Engineer: The target is a LuxR family transcriptional regulator from Trinickia: MSNSNEPYRGVSFPPRDADIHVEMANEPPAAFTPLTDREFMVLDWLKEGKTNWEIAAILGISERTVKFHVANIRSKLSASSRSHAVALAYSHNLIKR

The starting nanobody, numbered sequentially along its chain, is: QVQLQESGGGLVQAGGSLRLSCAVSGSVSDLDRMDWYRQAPGKQRELVASLSEDGRTLYADSVKGRFTITRDNAKNTVYLQMNSLKPEDTAVYYCHAIQDDDGEPGTDIDYWGQGTQVTVSS

In silico complex, binder last:
């Protein structure tokens, strides 16, 4: 992940999208850890554009607990953001439009 | 330990108003969210309104524009102002609170009141 030996850059735009993904693109797709039932429920509301707080109210849990589930979903899907997690969930057929 | 006590329920004509109160006592600092739920006979309990510690709100579609959740921090009391009441608002209304105890995620503590009856006659 780290590119500690890279030369200086002007306005730094990391080459990470291409660099990291090129290395992974040459490997077979790795299996990801399955989502729990609670994580699926959170993911369903993420796709609807609900904020963590709204999801917390809907599910009857704390916002911190929702943040924990979102972090786990992102980790399990190797997503860099909430929006990326939703996109990956669609591409892996974990959710429907 | 947090305790919740609802009051202000009763019988009201359709089109009328009521204000429910939820008195919060005990170790009341840092509750993350306060909610009102309701349960009509033969139905599942449903979320009515939520208020976060920092003032964000969420309302069920069936009550938007008619109900308002507020908090009086000086009195440690959460209110549900219910206007333009309809017979379908008839239910037992419950106060609910969520506390993040700063422990491991997923160890939230929730508290429930005993409920107060609201009956709206046509």
């Amino acid at each position: 992940m780290s590119n500690s030996n890279e030369p200086y850059r002007g306005v730094s735009f990391p080459p990470r999208d291409a660099d990291i993904h090129v290395e992974m693109a040459n490997e077979p797709p790795a299996a990801f850890t399955p989502l729990t039932d609670r994580e699926f429920m959170v993911l369903d509301w993420l796709k609807e554009g609900k904020t963590n707080w709204e999801i917390a109210a809907i599910l009857g849990i704390s916002e911190r607990t929702v943040k924990f589930h979102v972090a786990n979903i992102r980790s399990k899907l190797s997503a860099s953001s909430r929006s990326h997690a939703v996109a990956l969930a669609y591409s892996h057929n974990l959710i429907k439009r | 330990q947090v305790q919740l006590q609802e009051s202000g329920g009763g019988l009201v004509q359709a089109g009328g108003s009521l204000r429910l109160s939820c008195a919060v006592s005990g170790s009341v600092s840092d509750l993350d969210r306060m909610d009102w739920y309701r349960q009509a006979p033969g139905k599942q309990r449903e979320l009515v309104a939520s208020l976060s510690e920092d003032g964000r709100t969420l309302y069920a579609d069936s009550v938007k524009g008619r109900f308002t959740i507020t908090r009086d921090n000086a009195k440690n009391t959460v209110y549900l102002q219910m206007n333009s009441l309809k017979p379908e608002d008839t239910a037992v209304y419950y106060c609910h609170a969520i506390q993040d105890d700063d422990g491991e995620p997923g160890t939230d503590i929730d508290y429930w009141g005993q409920g107060t009856q609201v009956t709206v006659s046509s």

Analyst: All structures and binding effects here are computed rather than measured, so they may be mistaken.

Engineer: What happens with the binder substitutions p.Arg33Ser and p.Glu104Asp?

Analyst: They are expected to reduce affinity. Arg33 in CDR1 lies against the target's Trp53 and Ala57 and hydrogen-bonds to its backbone at Ala56 and Ile61, while Glu104 in CDR3 only grazes target Arg64. The candidate has no reliable pose. Serine's short reach is a plausible cause, but the substitutions aren't separated.

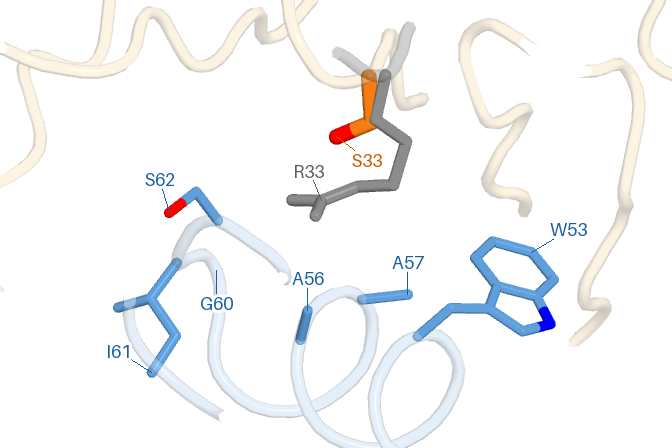
Position 33 in p.Arg33Ser, old side chain gray and new orange, with target residues including Trp53, Ala57 and Ile61 in blue. Here and below, any dashes link polar atoms that lie close in one sampled model; only those that persist from model to model count as bonds in the text.

Engineer: And p.Asp32His, next door?

Analyst: Predicted affinity holds about level, so the start remains the working design. Aspartate just brushes target Ser62, and histidine finds no steady partner. Arg33 leaves target Trp53, perhaps offset by new framework contacts at target Ala57 and Ile58.

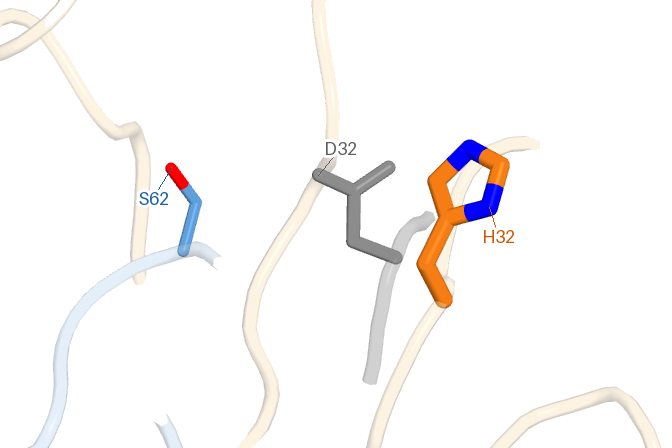
The p.Asp32His site with target Ser62.

Engineer: What about p.Gly103Asp in CDR3?

Analyst: It scores alongside the working design and isn't kept. Glycine's backbone hydrogen bond to target Arg64 disappears, but the binder's Asp102 picks up a backbone bond and a salt bridge there, which may compensate.

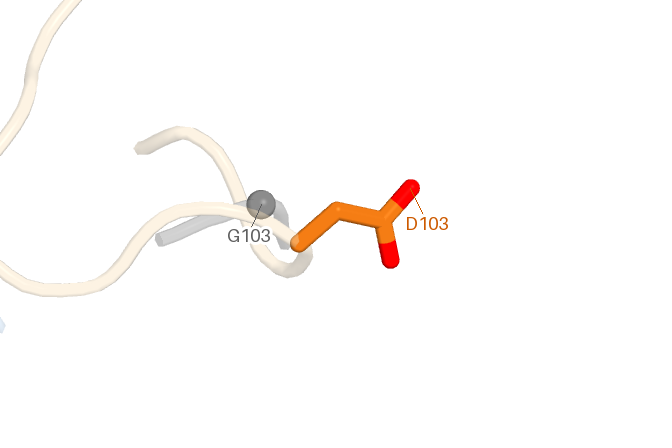
The p.Gly103Asp site, with no target residue close enough to draw.

Engineer: How does p.Asp100Ala fare in that loop?

Analyst: It brings a predicted gain and becomes the working design. Alanine still rests against target Arg64, but aspartate's salt bridge goes, as do hydrogen bonds from the binder's Gly103 and Gly106. The binder's Asp108 newly touches target Ile61. The contacts don't readily explain the gain; possibly this acidic loop benefits from one less charge.

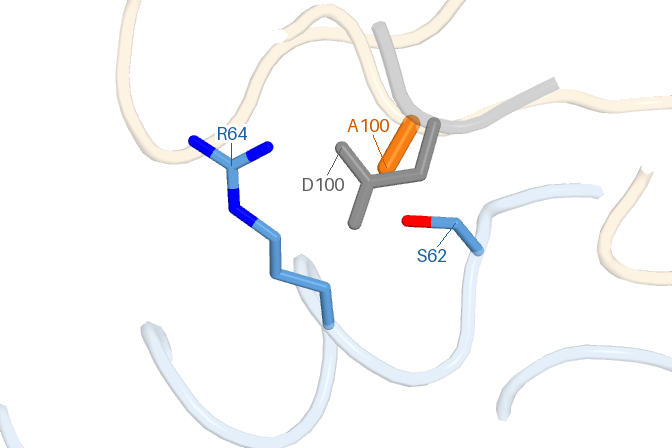
The p.Asp100Ala site with target Ser62 and Arg64.

Engineer: Suppose we add p.Arg33Leu.

Analyst: That gives a large predicted loss. Arginine contacts target Trp53 and Ala57 and bonds to the Ile61 backbone; with leucine, the complex cannot be placed confidently. A hydrophobic side chain apparently isn't enough, and length or positive charge may matter.

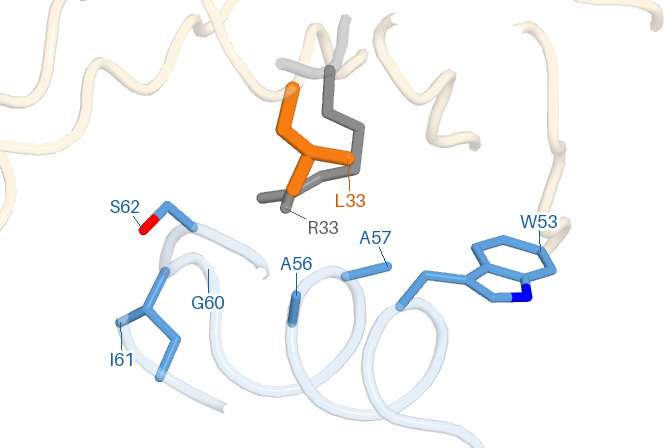
The p.Arg33Leu site with target residues including Trp53, Ala57 and Ile61.

Engineer: And p.Ser50Val in CDR2?

Analyst: It scores below the working design. Valine keeps serine's contact with target Trp53 and adds Ala57, but the binder's Arg33 and Leu47 both lose Ala57. The branched side chain may crowd its neighbours off the helix.

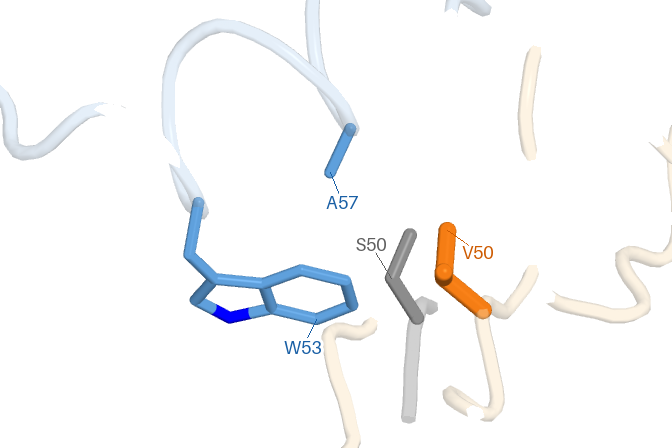
The p.Ser50Val site with target Trp53 and Ala57.

Engineer: What does p.Arg56Asn do, also in CDR2?

Analyst: It is expected to reduce affinity. Asparagine still touches target Trp53, but arginine's salt bridge to target Glu63 is gone. New contacts from the binder's Asp32 to target Ser62 and Glu63 apparently don't make up for it.

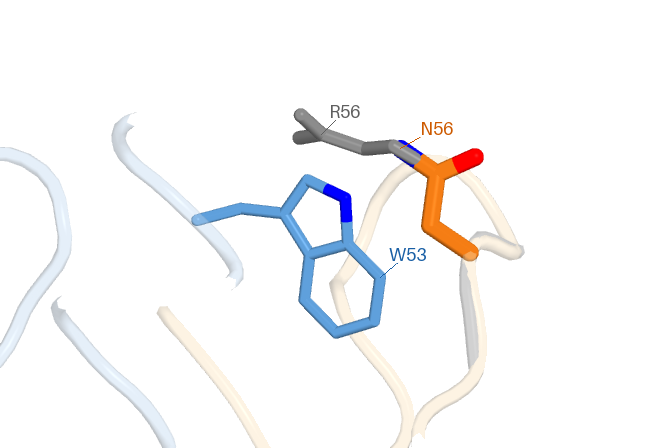
The p.Arg56Asn site with target Trp53, the old binder laid onto the new pose.

Engineer: What about an aromatic there, p.Arg56Tyr?

Analyst: Again a predicted loss, with the same contact changes. Two quite different neutral side chains keep target Trp53 yet fall short, which suggests that the charge pairing with target Glu63 matters. Arg56 stays.

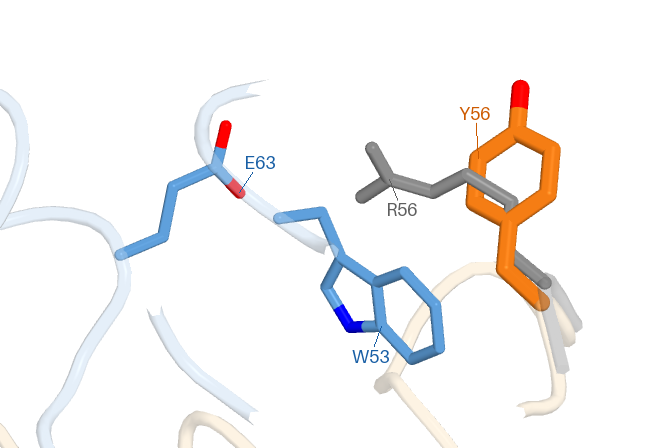
The p.Arg56Tyr site with target Trp53 and Glu63.

Engineer: How about p.Arg33Lys with p.Asp110His?

Analyst: The pair is expected to enhance affinity, and both enter the working design. Lysine keeps the positive charge and the contacts with target Trp53 and Ala57, without arginine's bond to the Ile61 backbone. Position 110 in CDR3 only skims target Gly60 either way. The binder's Thr57 gains a backbone hydrogen bond to target Trp53, and its Leu58 reaches target Ala57. This candidate alone can't divide the credit.

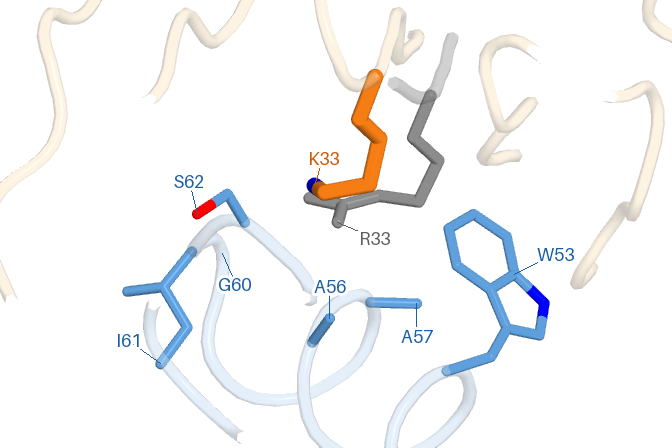
The p.Arg33Lys site with target residues including Trp53, Ala56 and Ala57.

Engineer: And p.Asp32Glu with p.Ala100Met?

Analyst: Together they score far below the working design, where Asp32 now forms a salt bridge with target Arg64. Glutamate trades that for contact with target Ser62 and bonds to the Glu63 and Arg64 backbone, bringing its charge near Glu63's. Methionine touches target Arg64 as alanine does. Repulsion is plausible, though methionine's bulk could also contribute.

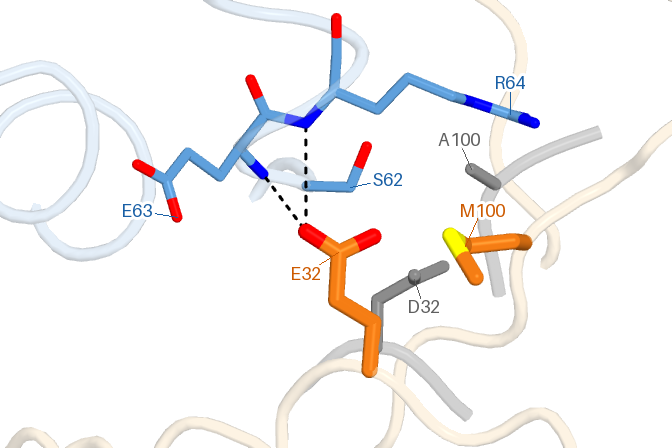
The p.Asp32Glu and p.Ala100Met sites with target Ser62, Glu63 and Arg64.

Engineer: What comes of p.Ile98Val in CDR3?

Analyst: A predicted gain, and it is carried forward. Valine sits against target Ile61 and Ser62 just as isoleucine does, and the binder's Lys33 adds target Ala56. Trimming a methyl group may let the surfaces settle closer.

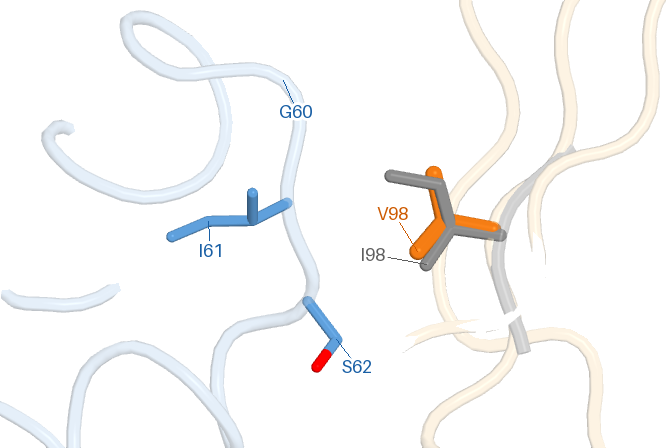
The p.Ile98Val site with target Gly60, Ile61 and Ser62.

Engineer: And p.Met34Val in CDR1?

Analyst: No real change is predicted, so methionine stays. Neither side chain makes lasting contact with the target.

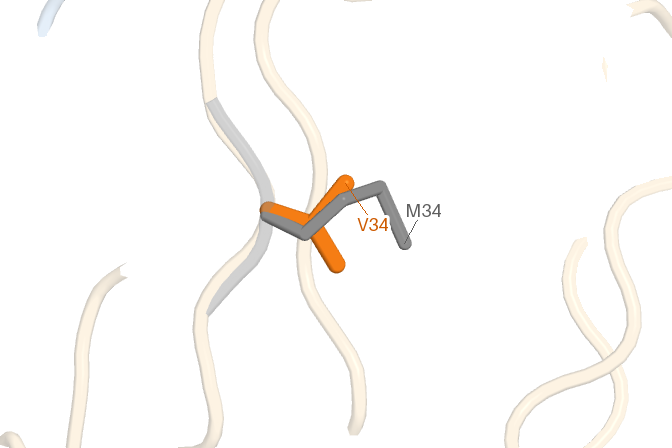
The p.Met34Val site, with no target residue within drawing range.

Engineer: What about p.Asp102Pro with p.Glu104Ile?

Analyst: They score level with the working design and aren't adopted. Proline gives up Asp102's salt bridge to target Arg64, and position 104 has no steady contact before or after. That bridge looks dispensable, unless something offsets it, such as the binder's Asp108 gaining target Ile61.

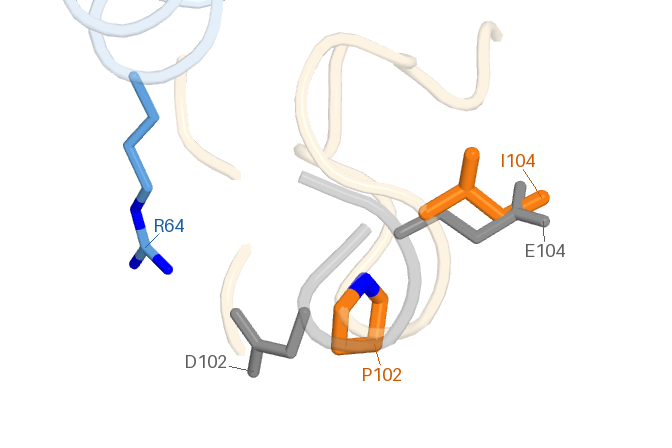
The p.Asp102Pro and p.Glu104Ile sites with target Arg64.

Engineer: How do p.Lys33Trp and p.His110Ser fare?

Analyst: They are expected to reduce affinity sharply, and no dependable pose emerges. Lys33 fits against target Trp53, Ala56 and Ala57, whereas His110 hardly meets target Gly60. A bulky, neutral ring at 33 is the likelier cause, though it isn't isolated.

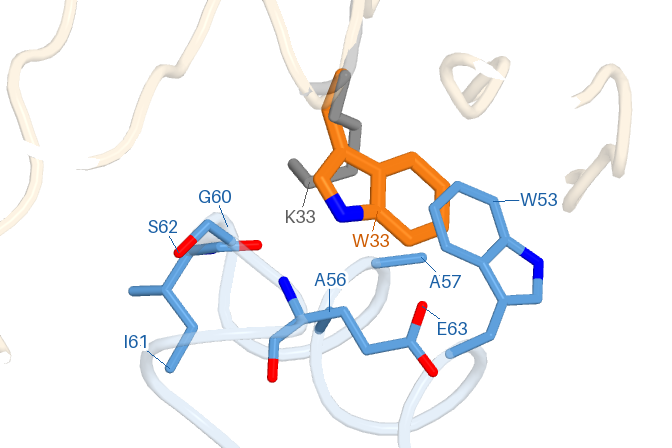
The p.Lys33Trp site, laid onto the earlier design's pose, with target residues including Trp53, Ala56 and Ala57.

Engineer: And p.Thr107Val in CDR3?

Analyst: Predicted affinity is essentially unchanged, so it isn't kept. Both similarly shaped side chains only graze target Thr65, suggesting the binder's hydroxyl does little here.

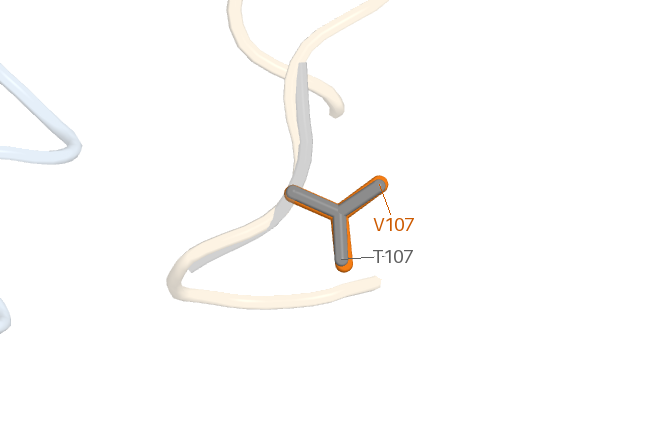
The p.Thr107Val site, the old binder laid onto the new pose, with no target residue near enough to draw.

Engineer: What about p.Lys33Met with p.Ser50Glu?

Analyst: The predicted loss is large, and the pose is uncertain. Lys33 and Ser50 both lie against target Trp53 and Ala57. Methionine removes a positive charge, while glutamate brings bulk and negative charge to that largely nonpolar patch. Either could be responsible.

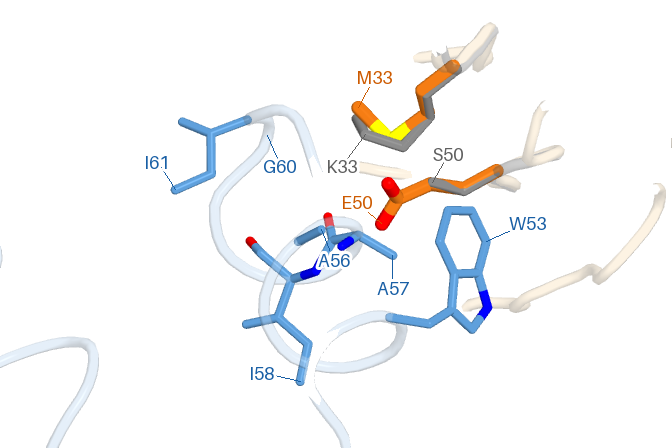
The p.Lys33Met and p.Ser50Glu sites, laid onto the earlier design's pose, with target residues including Trp53 and Ala57.

Engineer: And p.Asp30Ser combined with p.Thr107Val?

Analyst: This candidate scores about even with the working design, which stands. Position 30 in CDR1 has no stable target contact with either residue, and 107 again just brushes target Thr65.

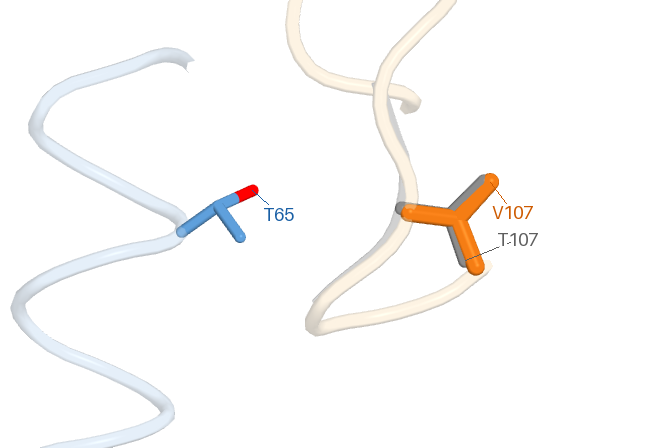
The p.Thr107Val site with target Thr65.

Engineer: What if we revert with p.Lys33Arg?

Analyst: That is expected to reduce affinity, so lysine stays. Arginine bonds to the target backbone at Ala56 and Ile61 and keeps Ala57, but leaves Trp53. The binder's Thr57 loses its bond to target Trp53, and Leu58 shifts from target Ala57 to Trp53. With His110 held constant, this supports lysine's own contribution, perhaps through a better seating of CDR2.

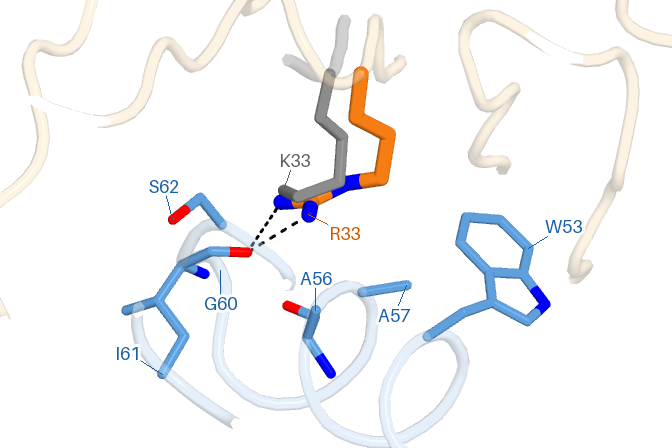
The p.Lys33Arg site with target residues including Trp53, Ala56, Ala57 and Ile61.

Engineer: And p.Thr57Ser with p.Asp108Ile?

Analyst: They score far below the working design, without a trustworthy pose. Thr57 in CDR2 bonds to target Trp53 through its backbone, which serine could also do. Asp108 in CDR3 hydrogen-bonds to target Ser62 and Thr65, which isoleucine's side chain cannot. That makes position 108 the stronger suspect, though only by inference.

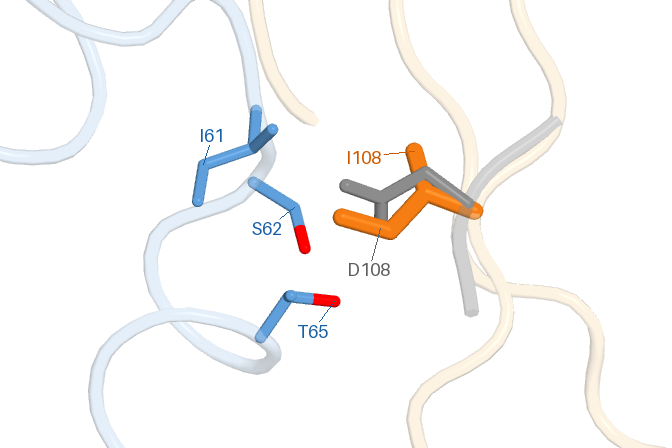
The p.Asp108Ile site, laid onto the earlier design's pose, with target Ile61, Ser62 and Thr65.

Engineer: Which design comes out best overall?

Analyst: The one carrying p.Arg33Lys, p.Ile98Val, p.Asp100Ala and p.Asp110His. It scores far above the start, with a confidently predicted interface. Its sequence is: QVQLQESGGGLVQAGGSLRLSCAVSGSVSDLDKMDWYRQAPGKQRELVASLSEDGRTLYADSVKGRFTITRDNAKNTVYLQMNSLKPEDTAVYYCHAVQADDGEPGTDIHYWGQGTQVTVSS

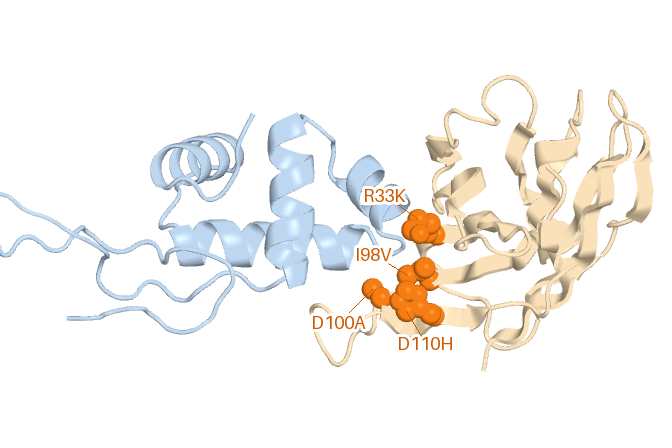
The whole final complex, target pale blue and binder pale orange, with side chains that differ from the start as orange spheres.

Engineer: So what does this target want from a binder?

Analyst: The predictions favor close packing on the target's helical patch of Trp53, Ala56 and Ala57. On the binder, that means lysine at 33, ahead of arginine, a small serine at 50, and Ser52, Thr57 and Leu58 alongside. Position 56 favors arginine, which touches target Trp53 and pairs with Glu63.

In CDR3, they favor compact side chains: valine at 98 against target Ile61 and Ser62, and alanine at 100 against target Arg64. The binder's Pro105 meets target Phe68, and its Asp108 appears worth keeping for hydrogen bonds to target Ser62 and Thr65. Salt bridges from this loop to target Arg64 seem optional, and binder positions 30, 34 and 107 tolerate the changes tried.

Avoid neutral residues at binder positions 33 and 56, and extra bulk at 50. On the weaker evidence of paired substitutions, also avoid a longer acid at 32 near target Glu63, and a hydrophobic residue at 108.